# Nanobody replacements against a STAS domain-containing protein

The target is a STAS domain-containing protein: MVSDRQSIDVTRQQRVAVVFFRDELDLKDTAEATLALSRALTDTSTAGTLLDLSGLTFADSTQLNVILRAHAEHQDALRPFVLAGPYRSGVARLLEVTGVTDVLDLSDTVEDGIRRVHLLCDTARASAPEDTRH

The starting nanobody, numbered sequentially rather than by an antibody scheme, is: EVQLVESGGGLVQAGGSLRLSCAASGRTDGIINMGWFRQAPGKERTFVARIRWREGITYYADSVKGRFTISRDNAKNTVYLQMNSLKPEDTAIYYCAALAKISSSRYYFYWGQGTQVTVSS

Modelled complex:
């Protein structure tokens, strides 16, 4: 029987593009994961991207490398990119021991992550010189 | 792109010491961190130690704290693992790993081929 539940999905919540990674992801899921993160990256109607990992039970270094690429692309686009938990123990361990916590912006929950995206977006607007007429 | 080559493994008696080396080559100017993992026979690969490349901040698994020391030589793109007070349970294949920025928008997590460490009584 083929499961009809999507392991990778994109929605919007509170003007944030929310990408879900769920269940077990491996090499076969790389293209779909990349496309979902690319769609979120280009969604200019939102303040940024949240990657919800709370449903993820397994990922390998292939999926880690997909996430790292998305992070770099969001940095280049000056777009917030935040990961959200709660992280299942295997995923939390993968993130910690690989040291991607040195690079990625992580939140403990989806709600905290959404707030973080808006804070980053609002901080950039507050710093912008557009408030100043010449 | 980045290649990692481990060396320094071998057979050693319990209580002895070994020093592992891992040299990074290729596109190495973006290394963010390097570290070591190990895999005992029939077991999953587990974390040993990691060092943040620029800052020099180190992290250790509880099982090796006080016995193992990770260090780096940035000029040689090399990370070291000094293993002291070795125990038979330290027997494993030791894998070097690195997180690197390899271009303006690309990051990658790399593995070496592994080096065997065997600790006998």

Every structure and effect reported here is a computed prediction, not a measurement.

## CDR2 and the base of CDR3

Relative to the parent (the best design so far, initially the starting nanobody), the replacements R50->F, R52->L and Y108->H weaken the predicted association with the target. In the parent, CDR2 residue R50 hydrogen-bonds to the backbone of target E96, R52 forms a salt bridge with target D102, and Y108 in CDR3 rests against target N65. The candidate has no reliable pose, no single replacement can be blamed, and the parent stays.

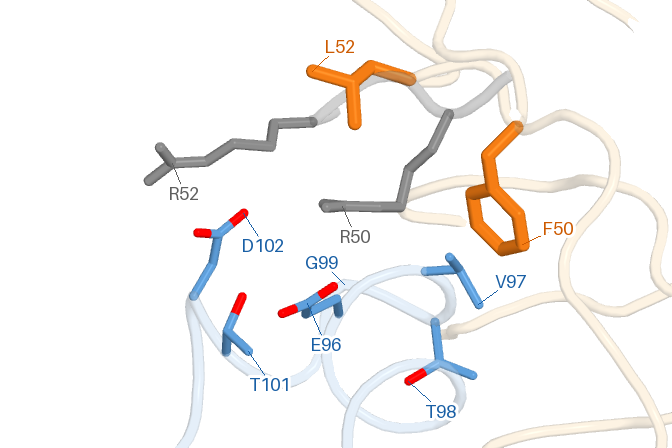
R50->F and R52->L near target E96, V97 and D102, with old side chains gray, new ones orange and target residues blue. Dashes in these pictures mark polar contacts in a single prediction; the text counts only contacts that most of the models share.

R52->N alone gives a better predicted binder and becomes the parent. The shorter, neutral asparagine gives up the salt bridge with target D102 and makes no stable contact instead, so the contacts do not explain the gain.

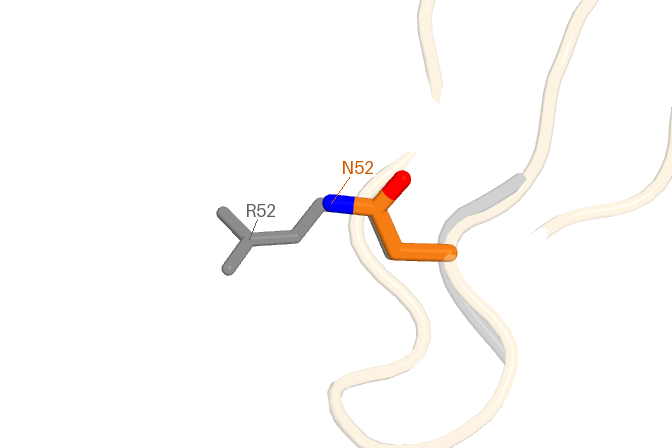
R52->N, with the old binder laid onto the new pose and no target residue close enough to draw.

Placed in the parent, L99->I appears highly unfavorable to predicted binding and is discarded. This CDR3 leucine packs against target V100, whereas the isoleucine candidate cannot be placed with confidence. Isoleucine is equally large but branches nearer the backbone, which suggests that shape matters here.

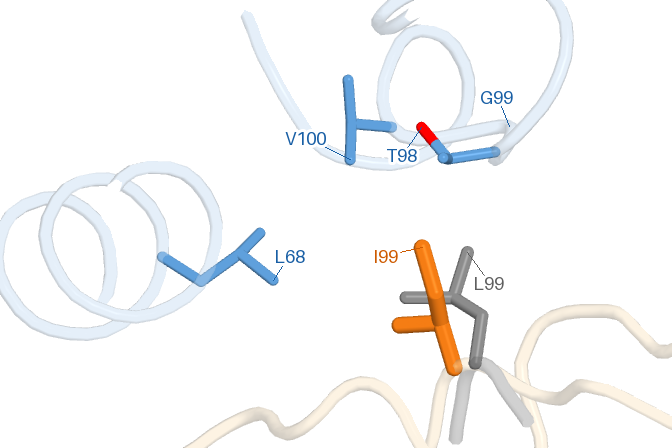
L99->I near target L68, T98, G99 and V100.

## CDR1 and the helix-facing part of CDR3

I32->L strengthens predicted binding and is carried forward. The CDR1 isoleucine has no persistent target contact, while leucine just grazes target V103. A small hydrophobic gain is plausible, although so light a contact is a weak explanation.

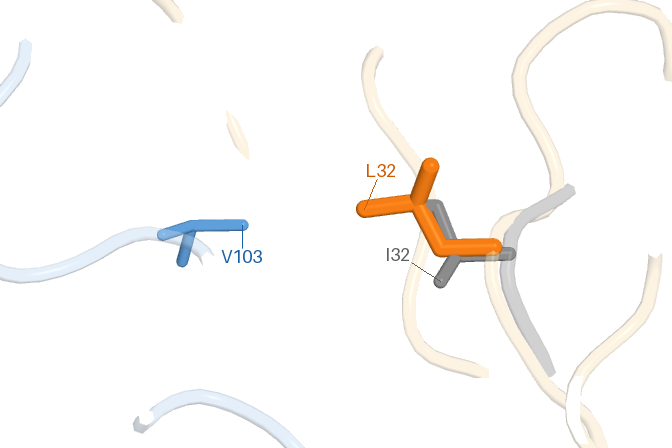
I32->L beside target V103.

Compared with the parent, R106->Y with F109->Q greatly weakens the modelled association, and neither is kept. In CDR3, Y106 retains packing on target A72, and both packs against and hydrogen-bonds to target R69, but loses the arginine's salt bridge with target D76. Q109 preserves the contact with target L64 and the backbone hydrogen bond to target N65, but no longer packs on target T98. The lost charge pair or a polar amide beside a leucine could each be responsible.

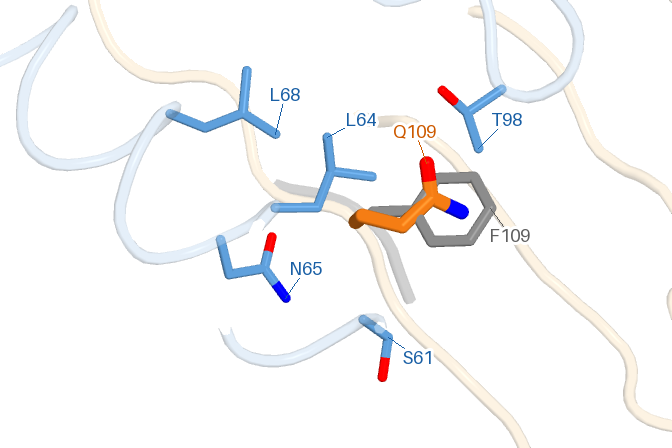
F109->Q near target L64, N65 and T98.

N33->L with N52->R yields a better predicted binder, which becomes the parent. In CDR1, L33 trades the asparagine's hydrogen bond to the backbone of target T98 for packing on that residue, and R52 restores the salt bridge with target D102. Binder Y59 now packs on target V97, while binder R50 loses a hydrogen bond to the V97 backbone. This candidate alone cannot apportion the credit.

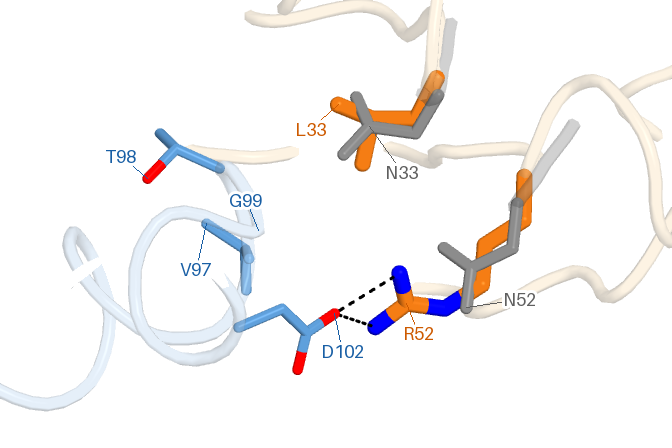
N33->L and N52->R near target V97, T98, G99 and D102.

## Around target T98 and G99

L99->A appears strongly unfavorable to predicted binding, and the parent is retained. The leucine now lies against target G99, and the alanine candidate has no dependable pose. Glycine has no side chain to offer, so a methyl group is probably too short to fill the space beside it.

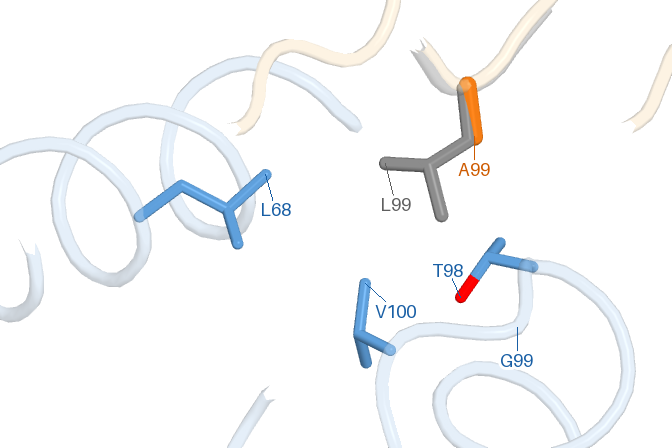
L99->A, laid onto the earlier design's pose, near target T98, G99 and V100.

The reversion L33->N sharply weakens predicted binding and is not adopted. Asparagine only brushes target T98 and G99, where leucine packs against T98. Binder R50 regains its hydrogen bond to the backbone of target V97, and binder Y59 loses its packing there. Since R52 is unchanged, this isolates the value of L33, which seems to come from nonpolar packing at and around T98.

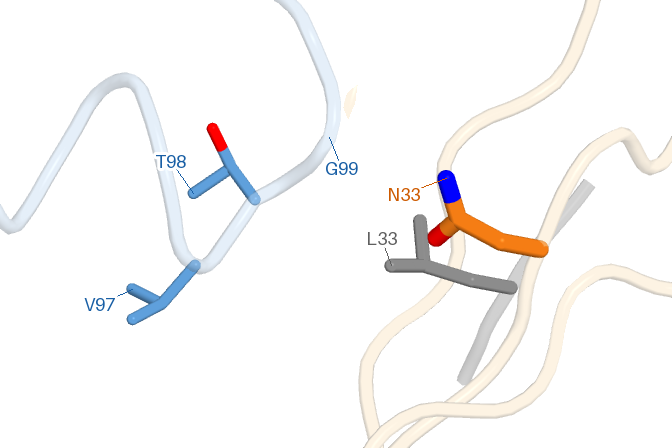
L33->N near target V97, T98 and G99.

Relative to the present parent, L99->I greatly weakens the computed association and is dropped. The leucine's contact with target G99 gives way to an uncertain pose. Together with the alanine result, this second isoleucine result suggests that the site needs both the reach and the shape of leucine.

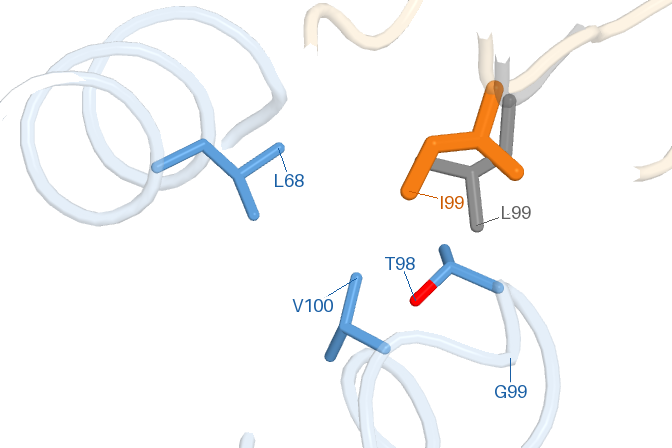
L99->I near target L68, G99 and V100.

## The CDR2 and CDR3 flanks

R50->Y with Y107->F makes a much worse predicted binder, so the parent stands. R50 lies only lightly against target E96, V97 and G99, while Y107 in CDR3 packs on target L68, H71 and V103. The candidate loses a positive charge near E96 and a tyrosine hydroxyl, and with no reliable pose these effects cannot be separated.

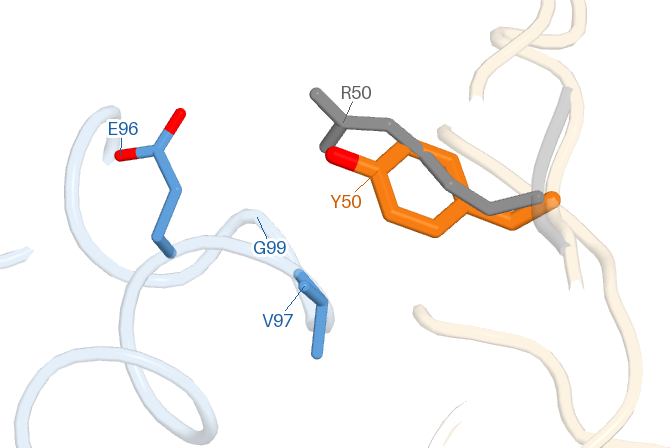
R50->Y, laid onto the earlier design's pose, near target E96, V97 and G99.

In the same parent, Y108->S seems highly unfavorable to predicted binding and is set aside. Tyrosine packs against target N65, whereas serine scarcely reaches N65 and target L68. Both carry a hydroxyl, so the broad ring is probably what this helical surface requires.

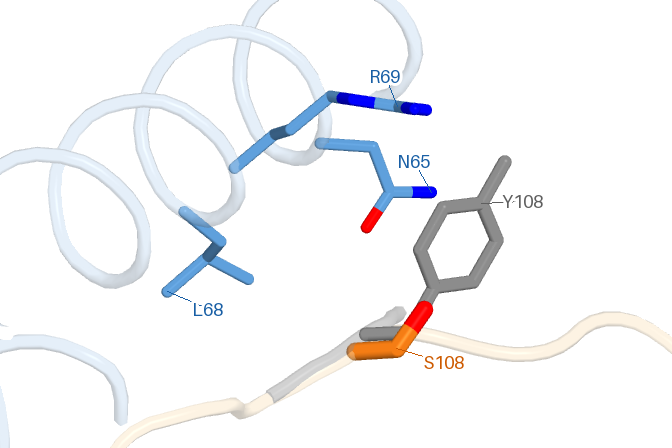
Y108->S near target N65, L68 and R69.

K101->R, R106->K and F109->L together strengthen predicted binding, and all three CDR3 replacements are carried forward. Neither residue at binder position 101 contacts the target consistently. K106 keeps the packing on target A72 and forms a salt bridge with target D76, which R106 makes in an earlier parent but not in this one. L109 retains the packing on target L64 and the backbone hydrogen bond to target N65, but not the contact with target T98. Framework residue W111 loses its hydrogen bond to target S61. The salt bridge may help, but no replacement is isolated.

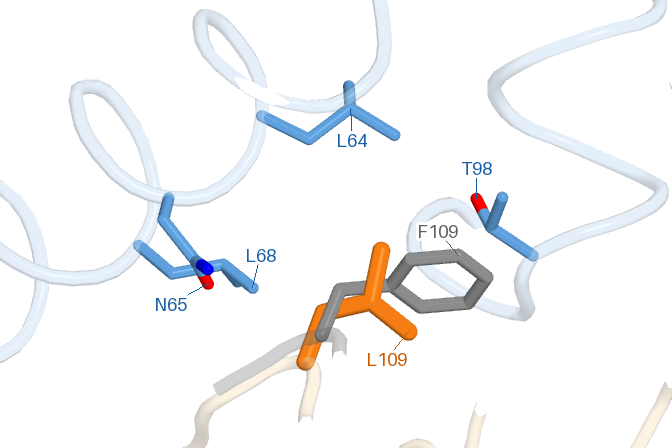
F109->L near target L64, N65, L68 and T98.

Against this new parent, R52->F with Y108->E greatly weakens the predicted association, and neither is retained. R52 forms salt bridges with target E96 and D102, and Y108 packs on target N65 and R69. The candidate's pose is unreliable. Phenylalanine cannot pair with acids and glutamate lacks a ring, so either could contribute.

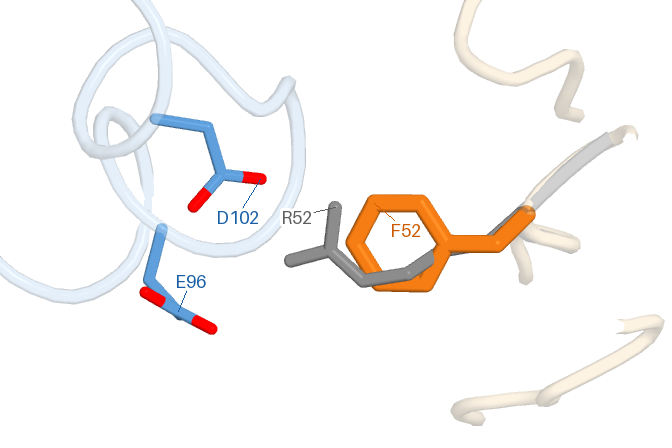
R52->F, laid onto the earlier design's pose, near target E96 and D102.

R50->G with Y108->N gives a far worse predicted binder, leaving the parent in place. Glycine removes the salt bridge that R50 now makes with target E96, and asparagine offers less surface to target N65 and R69. No trustworthy pose emerges. The result agrees with a need for the ring at position 108, without isolating it.

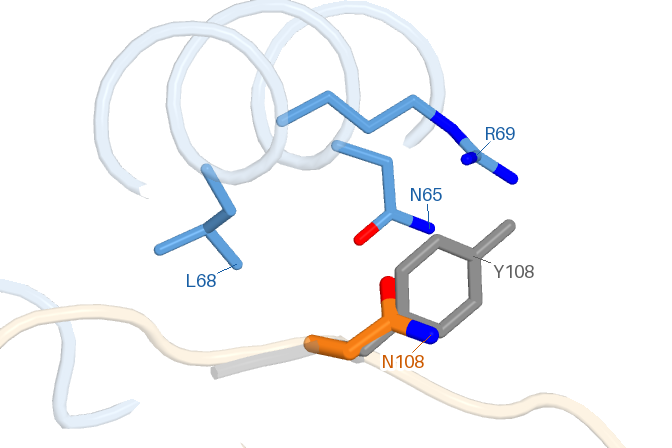
Y108->N, laid onto the earlier design's pose, near target N65, L68 and R69.

Y59->P, K106->R and L109->R together appear strongly unfavorable to predicted binding and are not kept. In the parent, Y59 in CDR2 packs on target V97, K106 contacts target A72 and D76, and L109 contacts target L64 and N65. The candidate cannot be positioned reliably. Earlier parents accommodate R106, so the likelier causes are proline constraining the backbone or a charge placed beside L64.

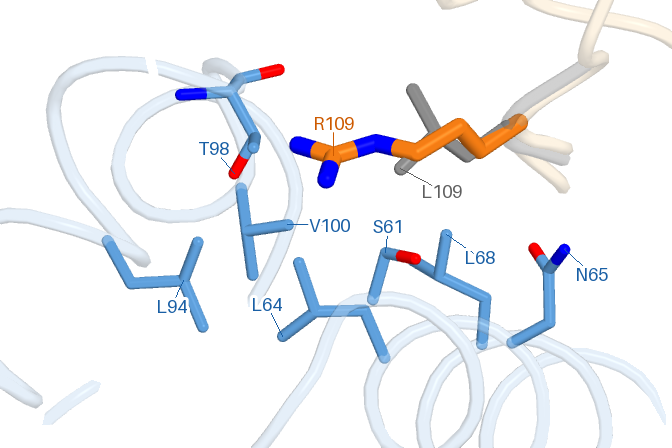
L109->R, laid onto the earlier design's pose, near target L64, N65 and T98.

## The interface as a whole

The best design carries I32->L, N33->L, K101->R, R106->K and F109->L. It is predicted to bind far better than the starting nanobody, with a confidently modelled interface.

Its sequence is: EVQLVESGGGLVQAGGSLRLSCAASGRTDGILLMGWFRQAPGKERTFVARIRWREGITYYADSVKGRFTISRDNAKNTVYLQMNSLKPEDTAIYYCAALARISSSKYYLYWGQGTQVTVSS

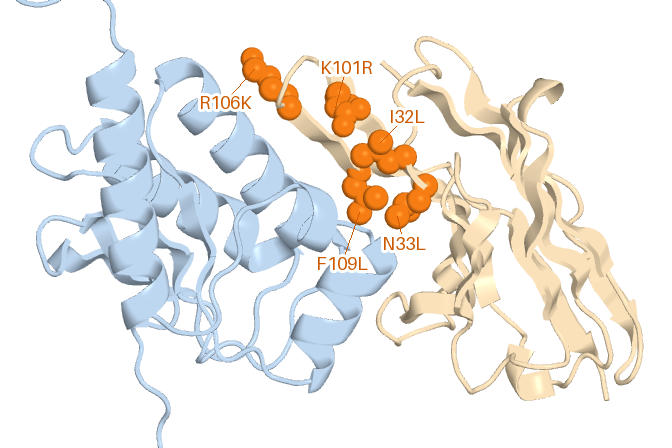
The final complex, with the target pale blue, the binder pale orange and side chains that differ from the start as orange spheres.

The predictions favor nonpolar packing around target V97, T98 and G99. Leucines at binder positions 33 and 99 are individually supported, while binder F47 and Y59 cover V97. Leucine is also preferred to isoleucine at binder position 32.

Along the target helix from L64 to D76, the predictions favor a ring at binder position 108, against target N65 and R69. The best design also places Y107 against target H71 and V103, a hydrophobic residue at 109 against target L64, and a positive residue at 106 beside target D76, although these are tested only in combination. Binder R50 and R52 complement target E96 and D102, but R50 is never replaced alone, and R52 is dispensable in the starting design.

The predictions argue against shortening L99 or branching it nearer the backbone, returning position 33 to asparagine, or shrinking Y108. Combinations that remove R50 or put a polar or charged residue at 109 also fare poorly.